# Substitutions in a nanobody against a DUF6998 domain-containing protein

The target is a DUF6998 domain-containing protein from a Chloroflexia bacterium.

Target sequence: MDELRARKLIRSANNPVADYAEGLVAAKLDLTLAPGATPGYDAIGRDGTKYQIKARRLRPERPSRQLSAIRNLEKGSFDQLIVVLFDQTFNIEEMWQLPFDVVRDYATYRSHVNAHILNARGAVLADPRSRRLV

Starting nanobody, numbered sequentially along the chain: EVQLVESGGGLVQPGGSLRLSCAASGYTSSIIMMGWYRQAPGKGREFVAAIFDGGTTFYADSVKGRFTISRDNSKNTVYLQMNSLRAEDTAVYYCAASTGDDGEPEYWGQGTQVTVSS

A model of the two together, with the target as the first chain:
Amino acid sequence: MDELRARKLIRSANNPVADYAEGLVAAKLDLTLAPGATPGYDAIGRDGTKYQIKARRLRPERPSRQLSAIRNLEKGSFDQLIVVLFDQTFNIEEMWQLPFDVVRDYATYRSHVNAHILNARGAVLADPRSRRLV
Amino acid sequence: EVQLVESGGGLVQPGGSLRLSCAASGYTSSIIMMGWYRQAPGKGREFVAAIFDGGTTFYADSVKGRFTISRDNSKNTVYLQMNSLRAEDTAVYYCAASTGDDGEPEYWGQGTQVTVSS
């Protein structure tokens, strides 16, 4: 098996943007970070609420707000999604809390990645169940 | 469409220094992050350092203050200056690059061996 192909199938546990965002969110919401191999969520609150955390840097010349793929969304493994949108210098520009039901309602299944994709813009952020934290 | 070639690995005594280089070629205008990961025998690959197109850098806690990442934008080359090397720094070091703003590595080099041993 091509080593490069095997590595593309096994995501790095040490994504610096994801790790940074997880630390910021955990500090802000008083969460405990899950061990790096924990499937389905990244952090847990004192009340047992399970959090998935996704982050993206925003650039004016490449204005996509598409988040990384959400695997096995149908399993309902998290209760809340925290979206962190950084500016070009990695300061927080926006932070949103989306309940699982909102994520399920707006995320689109994409067969070529066998996962759901959510764009952090428009109707999903305008949904009354969505809450802006920053 | 992006190729990464590392160089500069070798054998060095504890307390010594090495400088790794990674040259990117191909469709390099889309690269927004370059960085270094390492893998010791029998262990998973771990993050070492990254630099983004705006100059922001990230370091693993284990290397802060000892390692410095830098980039020569005109040559699409990144460097990792490794000072005060320790036995636990022994690993294969991989250059990585990303075109995505989520920071996920997409392209990898073949790796260069760094061995810290007396």

All structures and effects on binding described here are computed predictions, untested by experiment.

## 1. Gly54 to Ser and Asp102 to Arg

Changing binder Gly54 to Ser in CDR2 and Asp102 to Arg in CDR3 gives a variant that scores above the starting design and becomes the current lead. The pose shifts. Gly54 only grazes target Arg57, whereas Ser54 hydrogen-bonds to the backbone of target Gln88. Arg102 retains a backbone hydrogen bond to target Asn15 and lays its long side chain against target Arg56 and Ser68. These gains may outweigh the nearby positive charge of Arg56, but neither substitution can be credited alone.

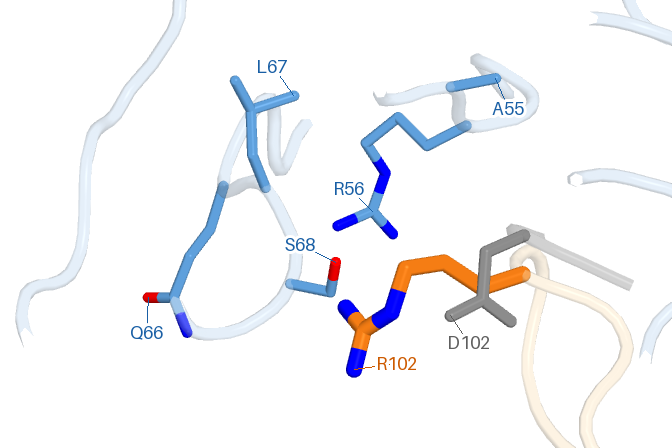
Asp102 to Arg beside target Arg56, Gln66 and Ser68, with the old side chain gray, the new one orange and target residues blue. Here and below, any dashes link polar atoms that lie close in one sampled model; the text goes by what most predictions agree on, which may be fewer bonds.

## 2. Asp53 to Asn and Gly103 to Pro

With Asp53 to Asn in CDR2 and Gly103 to Pro in CDR3, the binder ranks far worse than the current lead. Neutral asparagine loses the salt bridge to target Arg57. The binder adopts a different pose, in which position 103 leaves the vicinity of target Asn15, Pro16 and Val17 for target Gly122 and Ala126. The lost charge, proline's backbone restriction or both could be responsible.

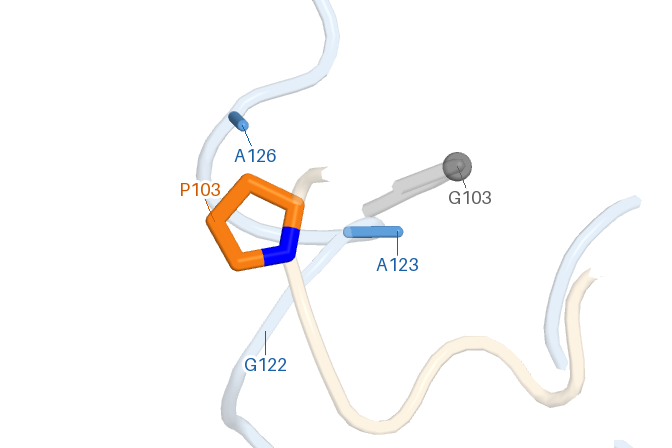
Gly103 to Pro near target Gly122, Ala123 and Ala126, with the old binder superposed on the new pose.

## 3. Phe52 to Val

Phe52 to Val, in the binder's CDR2, is predicted to destabilize the complex severely. The phenyl ring rests against target Val17 and Phe90, and without it no reliable pose emerges. Valine is also hydrophobic, but probably too short to span this patch.

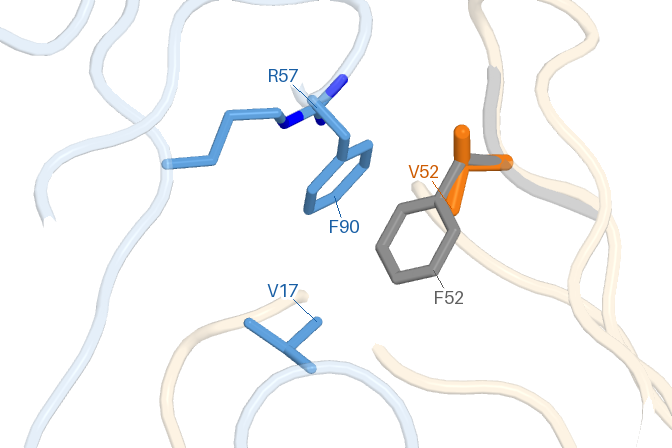
Phe52 to Val, overlaid on the earlier pose beside target Val17, Arg57 and Phe90.

## 4. Asp53 to Ala

The single binder substitution Asp53 to Ala comes out far behind in the prediction. A methyl group cannot sustain the salt bridge to target Arg57, and the variant's placement is uncertain. Since nothing else is changed, the result suggests that this carboxylate anchors CDR2.

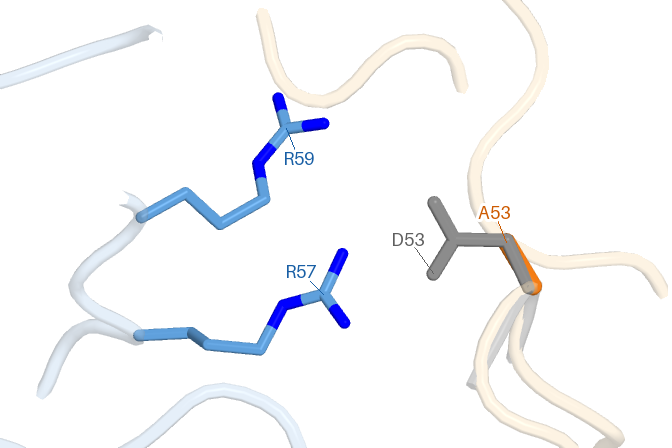
Asp53 to Ala, placed in the earlier pose near target Arg57 and Arg59.

## 5. Asp53 to Ser and Thr56 to Phe

Together, Asp53 to Ser and Thr56 to Phe in CDR2 score far below the current lead. Serine lacks the charge that pairs with target Arg57, while a bulky ring replaces the threonine lying against target Phe90. No trustworthy pose results. Given step 4, losing the aspartate may be explanation enough, so the effect of binder Phe56 is unresolved.

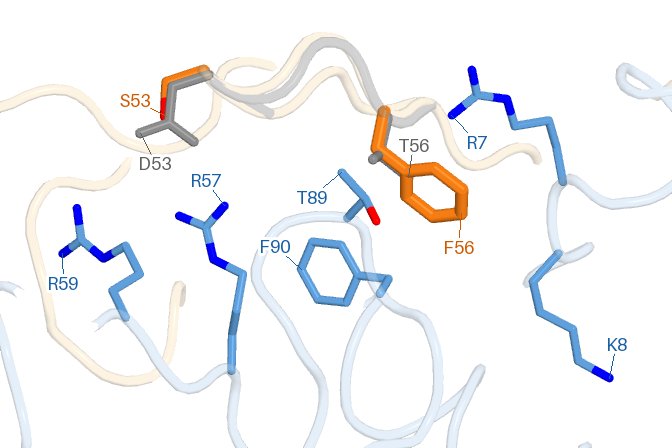
Thr56 to Phe and Asp53 to Ser, superposed on the earlier pose with target Arg57, Arg59, Thr89 and Phe90.

## 6. Ile32 to Glu and Arg102 to Leu

Pairing Ile32 to Glu in CDR1 with Arg102 to Leu in CDR3 leaves the ranking about unchanged, and the current lead stands. Ile32 scarcely reaches the target, whereas Glu32 forms salt bridges with target Arg57, Arg59 and Arg62. Leu102 preserves the packing against target Arg56 and Ser68 without a like charge. However, binder Asp101 loses its salt bridge and packing with target Arg57, so the two acids may be competing for one partner.

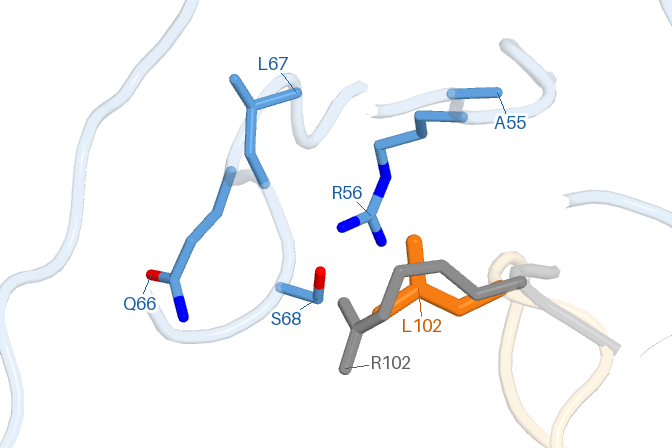
Arg102 to Leu beside target Arg56, Leu67 and Ser68.

## 7. Phe52 to Met

The binder ranks far worse on changing Phe52 to Met. As with valine, no dependable pose is found once the ring contacting target Val17 and Phe90 is gone. Methionine is the longer of the two replacements, which suggests that this patch calls for a flat aromatic surface as well as reach.

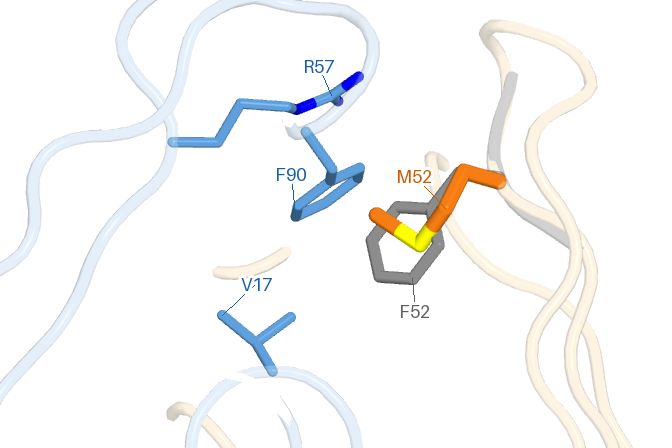
Phe52 to Met, overlaid on the earlier pose with target Val17, Arg57 and Phe90.

## 8. Met33 to Val

In CDR1, Met33 to Val scores below the current lead. Neither side chain holds a consistent target contact, yet binder Arg102 loses its backbone hydrogen bond to target Asn15. The effect appears indirect, perhaps because the smaller, branched valine supports CDR3 less well.

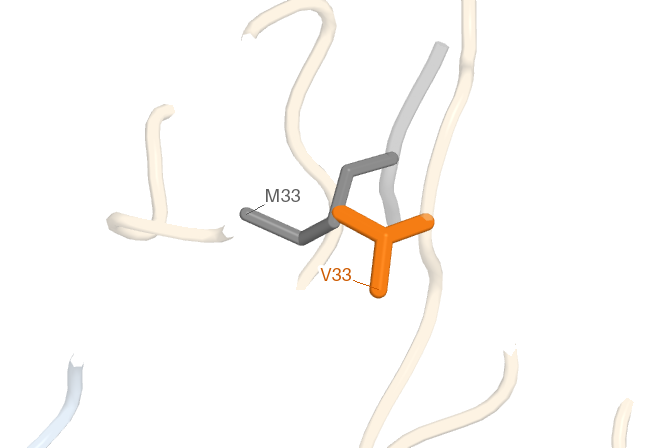
Met33 to Val, with no target residue near enough to draw.

## 9. Glu104 to Asn

Glu104 to Asn in CDR3 is predicted to destabilize the complex greatly. The substitution shortens the side chain and removes a negative charge, and the pose shifts. Both residues merely brush target Asn15, so the direct contacts do not explain the loss.

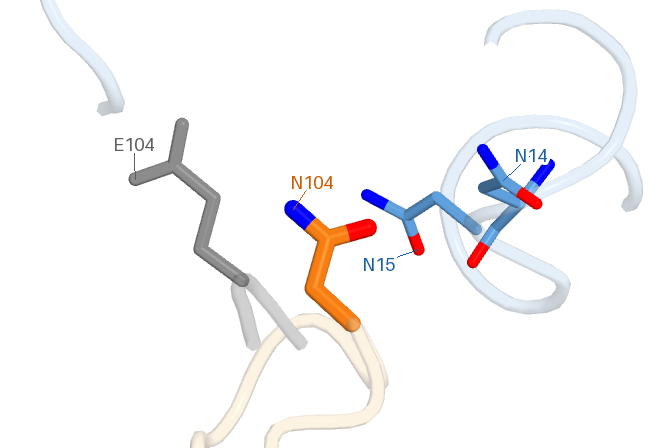
Glu104 to Asn near target Asn14 and Asn15.

## 10. Thr56 to Ser and Phe58 to Ile

A variant carrying Thr56 to Ser and Phe58 to Ile, both in CDR2, falls far behind in the prediction. In the current lead, Thr56 touches target Phe90, and Phe58 lies against target Pro16, Tyr20 and Phe90. Both substitutions remove nonpolar surface, and the variant cannot be placed with confidence. The ring is plausibly the greater loss, although this step does not separate the two.

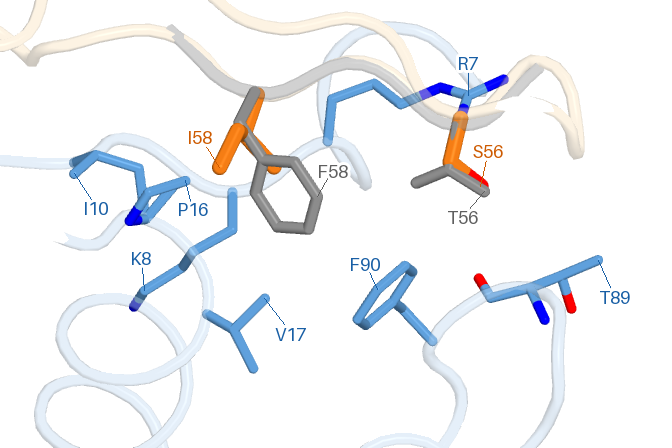
Phe58 to Ile and Thr56 to Ser, set in the earlier pose near target Pro16, Val17, Thr89 and Phe90.

## 11. Thr99 to Met and Gly103 to Asn

The CDR3 substitutions Thr99 to Met and Gly103 to Asn score about level with the current lead and are not kept. Position 99 remains at the fringe of target Arg62, while Asn103 turns a glancing contact with target Val17 into packing. The pose shifts, and binder Asp101 loses its salt bridge to target Arg57 and its packing against Arg57 and Arg59. Gain and loss may cancel.

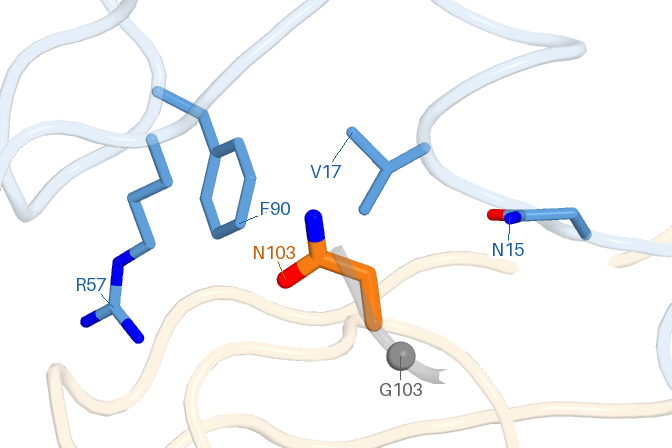
Gly103 to Asn among target Asn15, Val17, Arg57 and Phe90.

## 12. Met33 to Trp

Changing binder Met33 to Trp makes no appreciable difference to the prediction, so methionine stays. Tryptophan likewise has no persistent target contact. Elsewhere, binder Ile32 settles against target Arg59, and binder Arg102 gains contacts with target Gln66 and Leu67. Considered alongside valine, this suggests that position 33 tolerates added bulk better than a short, branched residue.

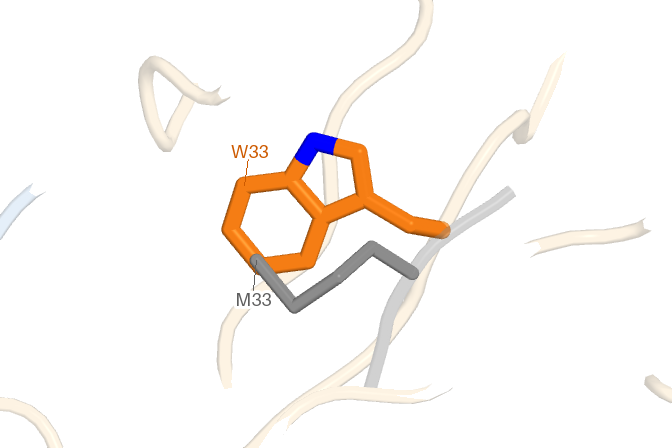
Met33 to Trp, with no target residue within drawing range.

## 13. Gly100 to Ser

Gly100 to Ser in CDR3 is predicted to stabilize the complex and is carried into the current lead. Neither residue steadily contacts the target, but binder Arg102 now hydrogen-bonds to the backbone of target Gln66 and rests against target Leu67. Serine, being less flexible than glycine, may favor a suitable loop shape. The same contacts appear without benefit in step 12, however, so they are at most a partial explanation.

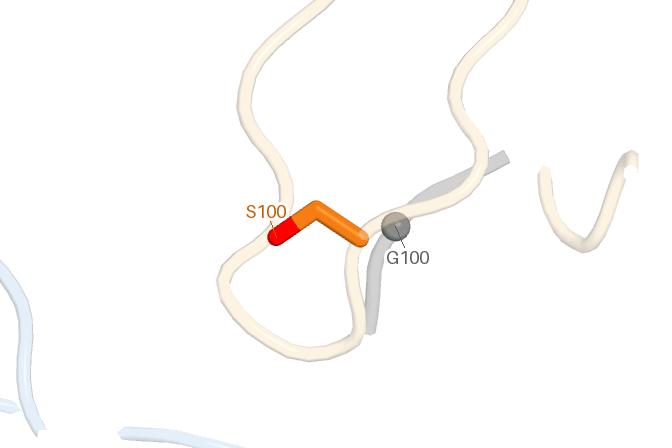
Gly100 to Ser, with no target residue close enough to show.

## 14. Thr99 to Arg and Arg102 to His

With Thr99 to Arg and Arg102 to His, the binder ranks about the same as the current lead, which is retained. Position 99 still only skims target Arg59 and Arg62. His102 reproduces arginine's packing and hydrogen bonds, adds a hydrogen bond to target Ser68 and avoids the like charge beside target Arg56. The tie suggests that position 102 does not need a positive charge.

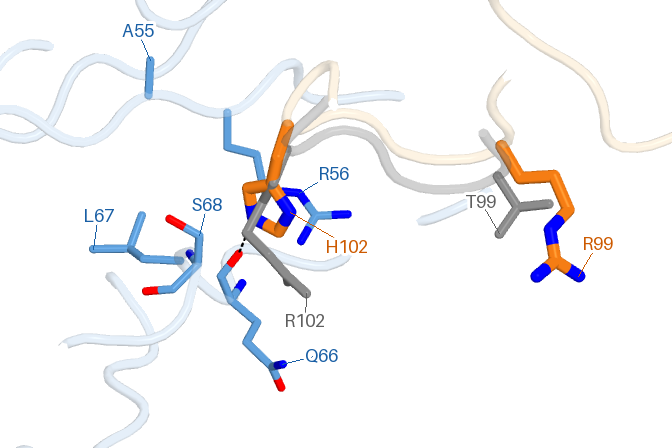
Arg102 to His and Thr99 to Arg, with target Arg56, Gln66, Leu67 and Ser68.

## 15. Ile32 to Val

Ile32 to Val in CDR1 comes out ahead in the prediction, giving a new lead. Valine is one carbon smaller and, like isoleucine, makes only marginal contact with target Arg57 and Arg59. The contacts offer no explanation for the gain.

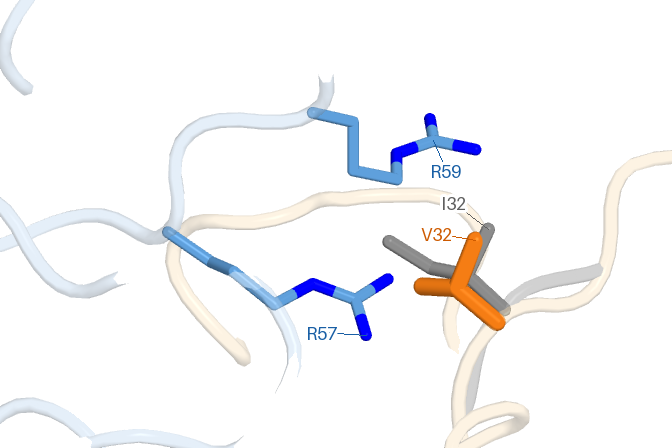
Ile32 to Val near target Arg57 and Arg59.

## The final design and what the predictions favor

The best design carries Ile32 to Val, Gly54 to Ser, Gly100 to Ser and Asp102 to Arg. It ranks far better than the start, and its interface is confidently predicted.

Final sequence: EVQLVESGGGLVQPGGSLRLSCAASGYTSSIVMMGWYRQAPGKGREFVAAIFDSGTTFYADSVKGRFTISRDNSKNTVYLQMNSLRAEDTAVYYCAASTSDRGEPEYWGQGTQVTVSS

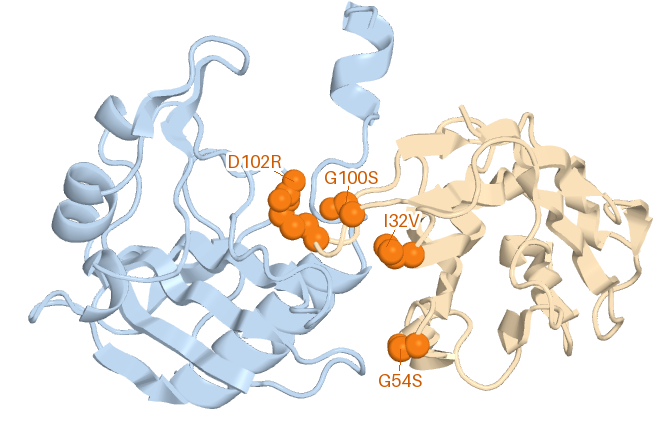
The final complex, with the target pale blue, the binder pale orange and side chains that differ from the start as orange spheres.

The predictions favor a binder that covers the target's nonpolar patch of Pro16, Val17, Tyr20 and Phe90 with aromatic rings. Binder Phe52 has the clearest support, while the evidence for Phe58 and Thr56 comes from paired substitutions. The neighboring basic surface favors acids: binder Asp53 pairs with target Arg57, and binder Asp101, never itself varied, with target Arg56, Arg57 and Arg59. The binder's framework residues Tyr37, Arg45 and Phe47, also unvaried, hydrogen-bond with target Asn14.

Around this core, the favored binder has Val32, Ser100, a hydrogen-bonding Ser54 and a residue at 102 that packs against target Arg56 and Ser68. Arginine, leucine and histidine all appear acceptable there, each judged alongside another substitution.

The predictions argue against removing the binder's interface rings, neutralizing Asp53, or changing Met33 to Val or Glu104 to Asn. They also show no net gain from new contacts that come at the expense of those made by binder Asp101.